A nanobody against a Campylobacter RNA-binding protein

A lysine projects from a β-strand of the target, an RNA-binding protein from Campylobacter, offering a hydrocarbon stem for packing and a positive tip for pairing. The starting nanobody lays its CDR3 loop along this strand.

Target sequence: MIKEFLKQYAMLIAEYPEKVTIEEIQHEDNFVEIIITADKSDTGKLIGRDGRIINAIKTVISAYKSKNKTSYKVNIKALEE

Starting nanobody: QVQLQESGGGLVQAGGSLRLSCAASGSISSILAAGWYRQAPGKEREFVAGITKSGSTKYADSVKGRFTISRDNAKNTVYLQMNSLKPEDTAVYYCAVSDILIEVDGGNVFDFLDYWGQGTQVTVSS

Numbering runs sequentially along each chain and follows no antibody scheme. The lysine is target Lys73, and CDR3 forms backbone hydrogen bonds with nearby Tyr72, Val74 and Ile76 while reaching across to a helix bearing Lys58 and Lys65. Each variant is compared with the baseline, the best design up to that point. The structures and effects on binding are computed by a structure prediction model, so they are plausible estimates and have not been measured.

Variant 1. In CDR1, the mutation is isoleucine 28 to valine, at a residue that only grazes target Lys69. The variant scores level with the baseline and is not kept. Valine makes no lasting contact, and neighboring binder Ser29 loses contacts with target Lys69, Thr70 and Ser71, which suggests that these contribute little.

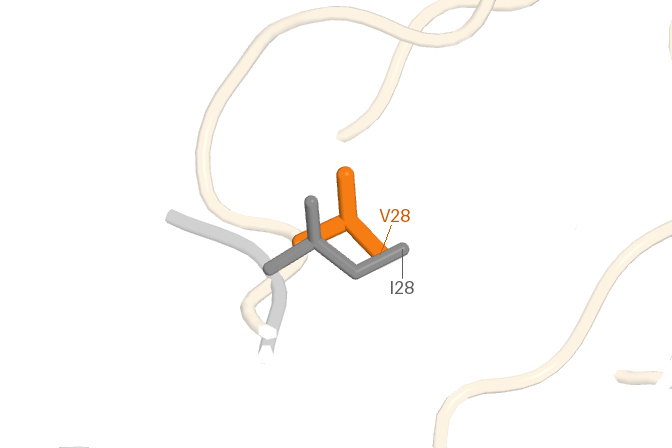
Isoleucine 28 to valine, with the old side chain gray and the new one orange; target residues, otherwise blue, are too distant to appear. Throughout, dashed lines are the polar contacts of just the one model drawn; the discussion ignores those that don't recur across predictions.

Variant 2. Mutating isoleucine 100 to glutamate changes a CDR3 residue that rests against Ile61, Ser62 and Lys65 of the target helix. This is predicted to destabilize the complex greatly, and isoleucine stays. No reliable binding arrangement emerges. The likely cost is stripping water from a carboxylate in a largely nonpolar site.

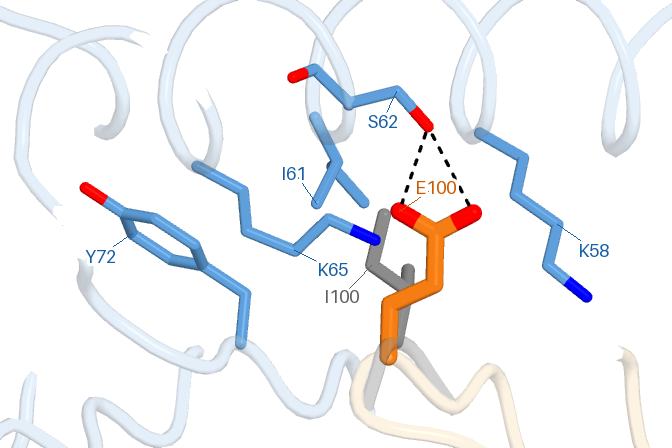
Isoleucine 100 to glutamate, with target Lys58, Ile61, Ser62, Lys65 and Tyr72.

Variant 3. Leucine 101 to glutamate alters a CDR3 residue that lies against target Lys73 and pairs with the backbone of Tyr72 and Val74. The mutation is predicted to strengthen binding and enters the baseline. Glutamate preserves those contacts and adds a salt bridge to Lys73, the probable source of the gain. Elsewhere, binder Ile100, Glu103 and Asp105 gain packing against target Lys58, Asn75 and Thr43, respectively, while binder Ser29 lets go of target Lys69 and Thr70.

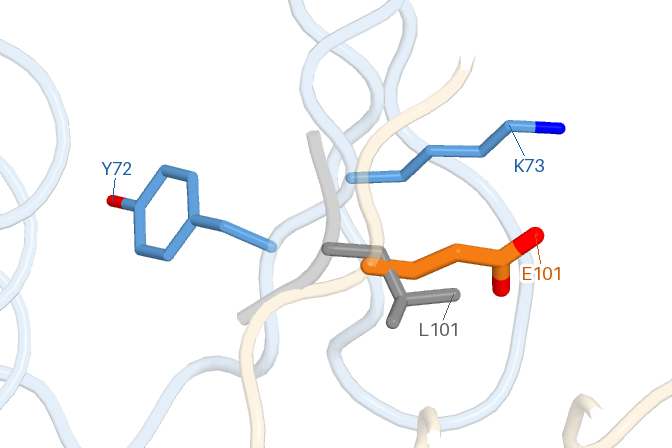
Leucine 101 to glutamate, beside target Tyr72 and Lys73.

Variant 4. Glutamate 103 to aspartate shortens a CDR3 side chain that touches target Asn75 and forms a salt bridge with Lys73. It comes out behind in the prediction and is dropped. Aspartate keeps the same contacts, but binder Val104 loses its packing on target Ile76, and binder Asp105 parts from target Thr43. Reaching the lysine with a shorter arm may pull the adjoining loop out of place.

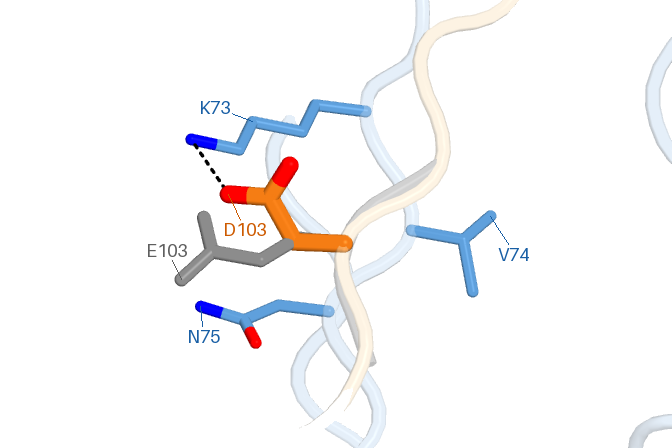
Glutamate 103 to aspartate, with target Lys73, Val74 and Asn75.

Variant 5. The mutation serine 30 to glutamine lengthens a CDR1 residue in faint contact with target Ser71. Predicted binding is essentially unchanged, so serine remains. Glutamine settles against Ser71, and binder Asp99 against target Lys65, but this extra packing apparently adds little.

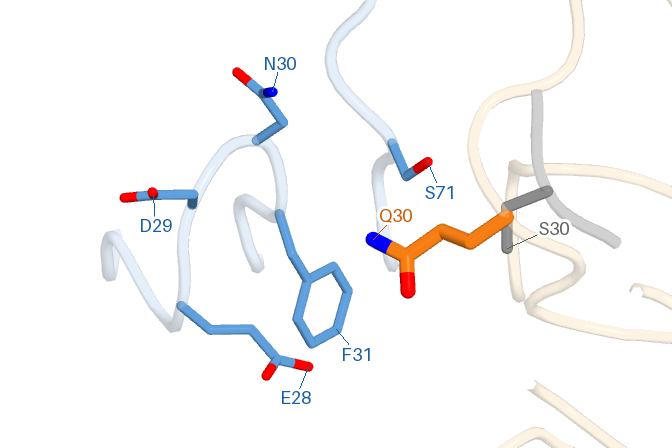
Serine 30 to glutamine, near target Asp29, Phe31 and Ser71.

Variant 6. Isoleucine 100 to glutamate recurs, now in the baseline carrying Glu101, where the isoleucine contacts target Lys58, Ile61 and Lys65. The variant scores far below the baseline and is discarded. Again the model cannot place the nanobody with confidence. The flanking lysines seem to serve this position through their hydrocarbon stems, so their presence does not make it a site for an acid.

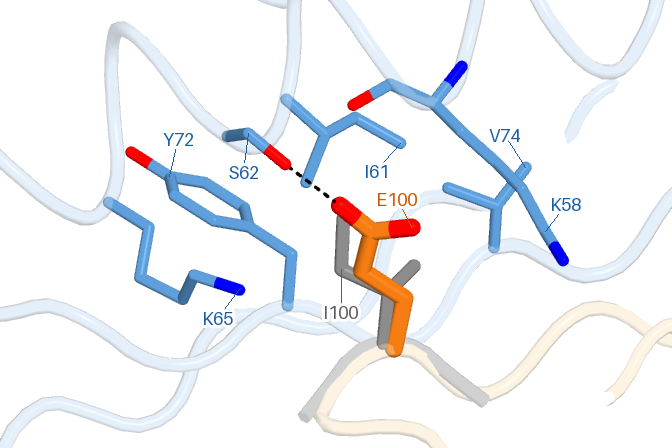
Isoleucine 100 to glutamate, among target Lys58, Ile61, Lys65, Tyr72 and Val74.

Variant 7. Leucine 113 to phenylalanine enlarges a CDR3 residue with no persistent target contact. The change is predicted to diminish binding, and leucine is retained. The ring merely brushes target Lys58, and the contacts do not explain the loss.

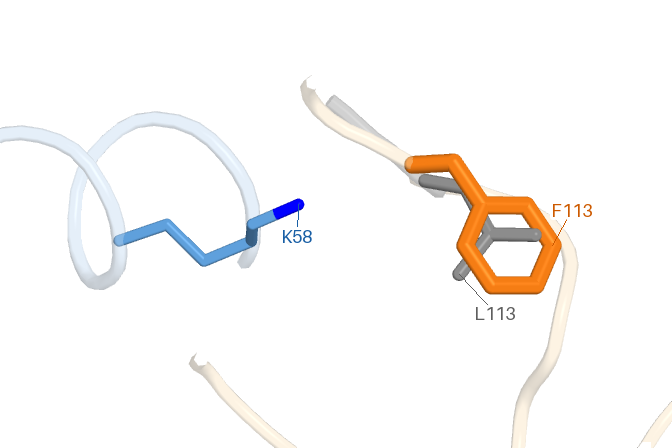
Leucine 113 to phenylalanine, near target Lys58.

Variant 8. Glutamate 103 to histidine puts a ring in place of the acid lying against target Lys73 and Asn75. This is predicted to weaken binding and is not adopted. Histidine keeps the packing and backbone pairing, but neither it nor binder Glu101 forms a salt bridge with Lys73, and binder Asp105 leaves target Thr43. The ring may disturb both the lysine and the adjoining loop.

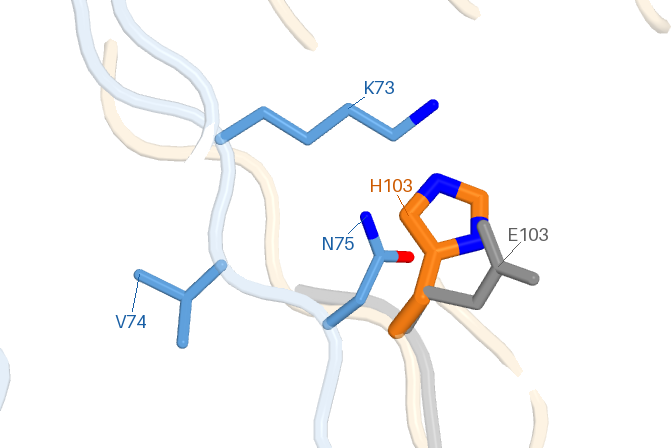
Glutamate 103 to histidine, beside target Lys73, Val74 and Asn75.

Variant 9. Glutamate 103 to glutamine removes the charge paired with target Lys73 while preserving the side chain's shape. The two designs come out about even in the prediction, and glutamate stays. Glutamine hydrogen-bonds to Lys73 and maintains the backbone pairing, and binder Asp105 holds on to target Thr43. With binder Glu101 already supplying an acid, length and a polar tip appear to matter more here than charge.

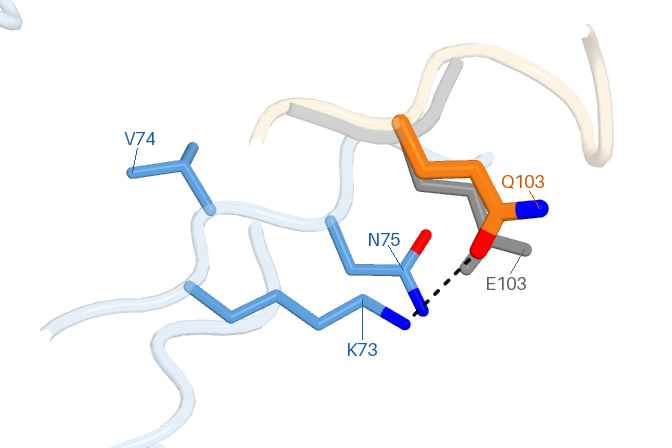
Glutamate 103 to glutamine, with target Lys73, Val74 and Asn75.

Variant 10. Late in CDR3, aspartate 114 to serine replaces the salt-bridge partner of target Lys58. The variant scores below the baseline and is set aside. Serine still hydrogen-bonds to the lysine, but a neutral hydroxyl is probably an incomplete substitute for an opposite charge.

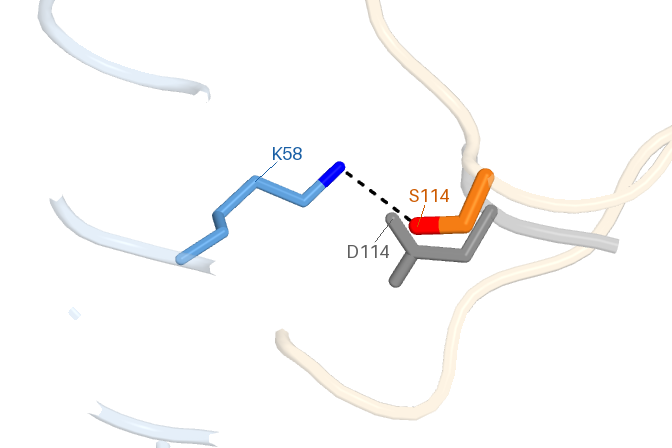
Aspartate 114 to serine, beside target Lys58.

Variant 11. Glutamate 103 to tyrosine brings an aromatic side chain to the position touching target Lys73 and Asn75. The mutation is predicted to destabilize the complex, leaving the baseline as it is. Tyrosine lies against both residues, but as with histidine, the salt bridges to Lys73 vanish and binder Asp105 loses target Thr43. New contacts by binder Asp99 and Ile102 do not compensate, which again suggests that a ring fits poorly.

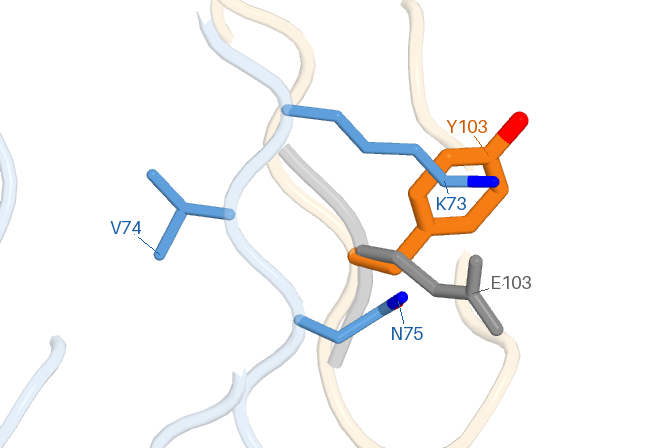
Glutamate 103 to tyrosine, alongside target Lys73, Val74 and Asn75.

Variant 12. In CDR1, leucine 32 to phenylalanine enlarges a side chain nestled against target Phe31 and Ser71. It comes out behind in the prediction and is not carried forward. The ring touches the same residues without gaining a partner, and binder Ile100 loses contact with target Lys65. Extra bulk may be hard to accommodate here, even beside another aromatic ring.

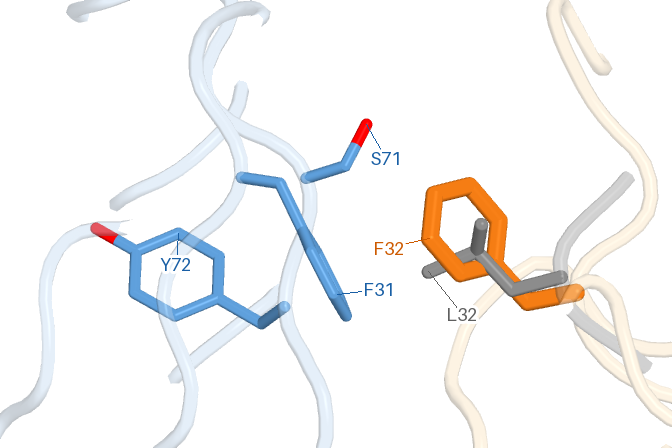
Leucine 32 to phenylalanine, with target Phe31, Ser71 and Tyr72.

Variant 13. Aspartate 114 to tryptophan exchanges the small acid paired with target Lys58 for an indole. This is predicted to weaken binding severely, and aspartate remains. The model finds no trustworthy arrangement from which to read contacts. Since serine also removes the charge at a smaller cost, crowding against the target helix probably adds to the penalty.

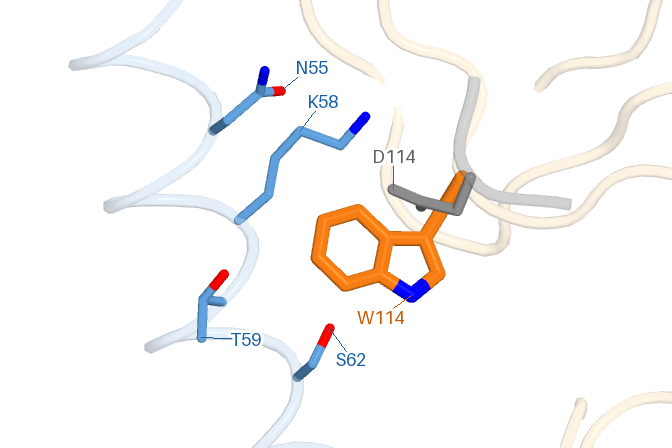
Aspartate 114 to tryptophan, near target Asn55, Lys58, Thr59 and Ser62.

Variant 14. Glutamate 101 to lysine reverses a charge that forms a salt bridge with target Lys73. The variant scores far below the baseline and is rejected. Its backbone still pairs with target Tyr72 and Val74, but positive charges now sit side by side. Binder Val104 and Asp105 also lose contact with target Ile76 and Thr43, respectively. The predicted order of glutamate, then leucine, then lysine points to a preference set by charge.

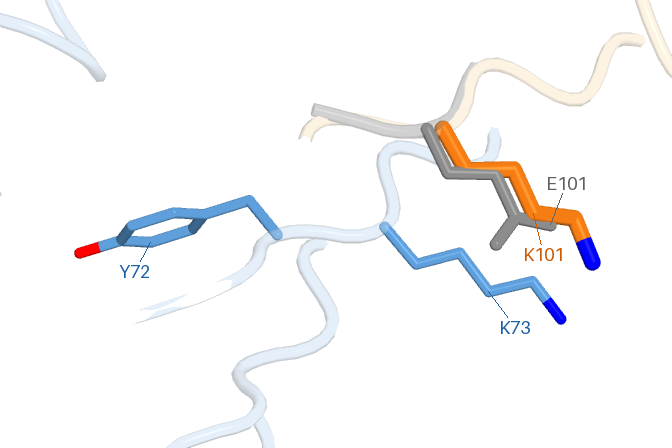
Glutamate 101 to lysine, beside target Tyr72 and Lys73.

Variant 15. Leucine 32 to alanine trims the side chain resting on target Phe31 and Ser71. The mutation is predicted to boost binding and joins Glu101 in the baseline. Alanine only skims target Ser71 and Tyr72, but binder Lys53 in CDR2 now lies against Phe31 and hydrogen-bonds to Ser71 and the backbone of target Asp29. The smaller residue seems to make room for CDR2. Binder Ile100 loses target Lys65 here too, so that loss alone is unlikely to explain the phenylalanine result.

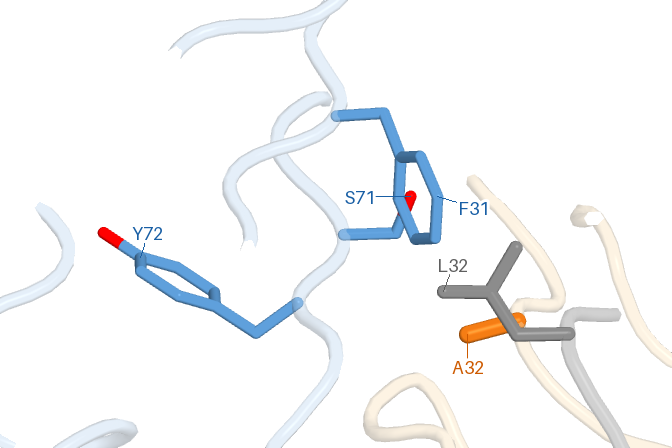
Leucine 32 to alanine, with target Phe31, Ser71 and Tyr72.

Variant 16. Serine 29 to arginine changes a CDR1 residue that hydrogen-bonds to the backbone of target Lys69. The prediction hardly moves, and serine is kept. Arginine trades the hydrogen bond for packing against the lysine, bringing like charges close. These effects may cancel, or this edge of the interface may simply matter little.

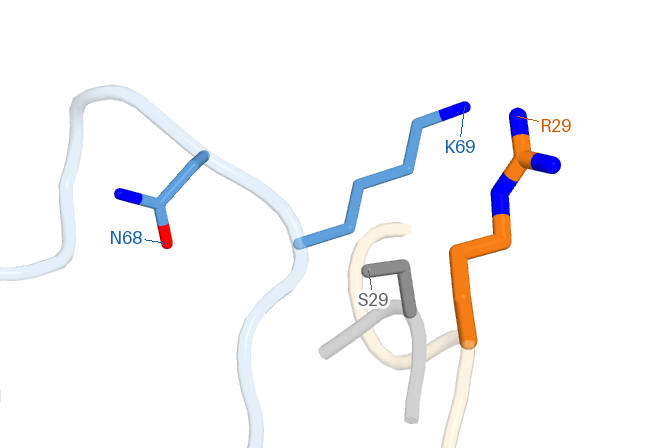
Serine 29 to arginine, near target Asn68 and Lys69.

Variant 17. In CDR2, serine 54 to aspartate adds a charge at a residue lightly touching target Phe31 and Lys73. The variant comes out ahead in the prediction and becomes the baseline. Aspartate has no stable target contact, although binder Glu101 gains packing on Phe31 and binder Asp105 loses a hydrogen bond to the backbone of target Ala78. The contacts offer no clear explanation; longer-range attraction to Lys73 is one possibility.

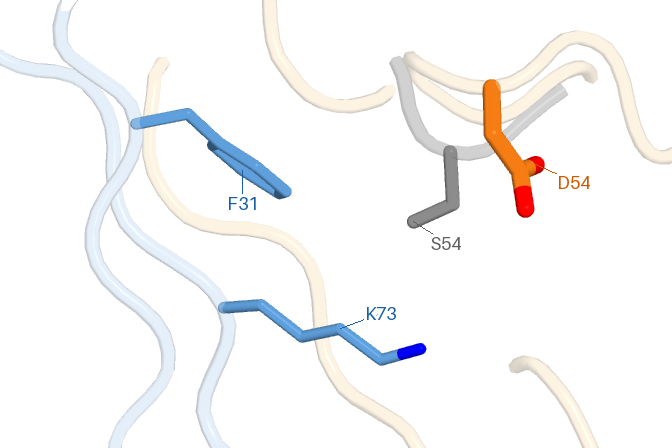
Serine 54 to aspartate, with target Phe31 and Lys73.

Variant 18. Glutamate 101 to proline alters the residue that touches target Phe31, forms a salt bridge with Lys73 and pairs with the backbone of Tyr72 and Val74. It is predicted to diminish binding sharply, so glutamate stays. No dependable model of the complex results. Proline lacks both the charge and the backbone amide hydrogen, and probably breaks the pairing between the strands.

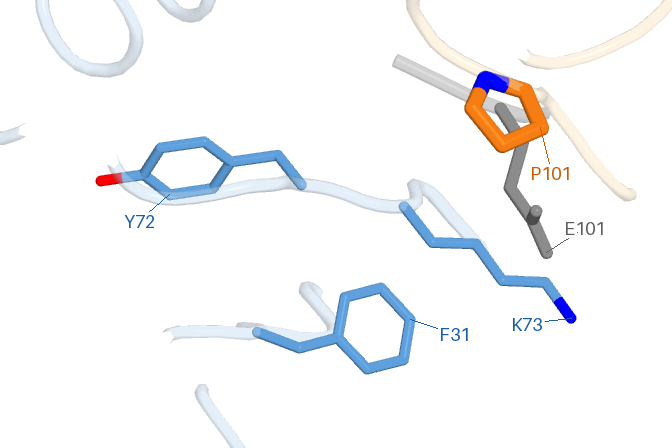
Glutamate 101 to proline, beside target Phe31, Tyr72 and Lys73.

The best design overall is variant 17, which combines leucine 32 to alanine, serine 54 to aspartate and leucine 101 to glutamate. It scores far above the starting nanobody, and its interface is predicted with confidence.

Final nanobody: QVQLQESGGGLVQAGGSLRLSCAASGSISSIAAAGWYRQAPGKEREFVAGITKDGSTKYADSVKGRFTISRDNAKNTVYLQMNSLKPEDTAVYYCAVSDIEIEVDGGNVFDFLDYWGQGTQVTVSS

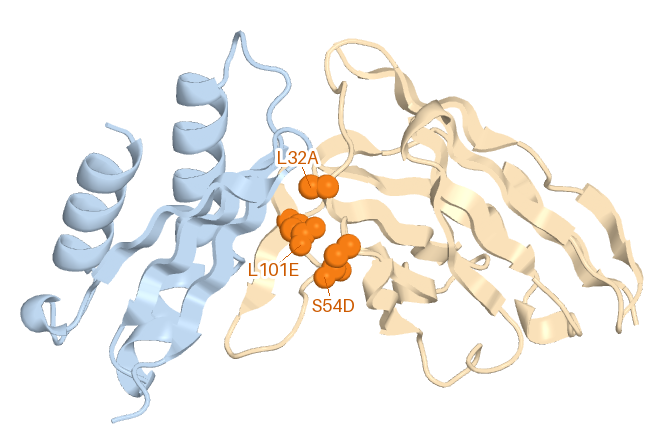
The whole final complex, with the target pale blue, the binder pale orange and the side chains that differ from the start as orange spheres.

The predictions favor a binder whose CDR3 extends the target's sheet, with positions 99, 101, 103 and 105 pairing with the backbone of target Tyr72, Val74 and Ile76. They favor acids at binder positions 101 and 114, facing target Lys73 and Lys58, and the reach of glutamate or glutamine at 103. Binder position 100 suits a nonpolar side chain against the helix. Binder Ile102, Val104 and Phe112 cover the hydrophobic surface around target Ile47 and Ile54, and binder Asp99 pairs with target Lys65, although no variant tests these residues. Outside CDR3, a small residue is preferred at 32, apparently letting binder Lys53 reach the target, and aspartate is preferred to serine at 54.

The choices to avoid in the binder, according to the predictions, are an acid at 100, a positive charge or proline at 101, a shortened or ring-bearing side chain at 103, phenylalanine at 32 or 113, and loss of the acid at 114, especially to a bulky residue.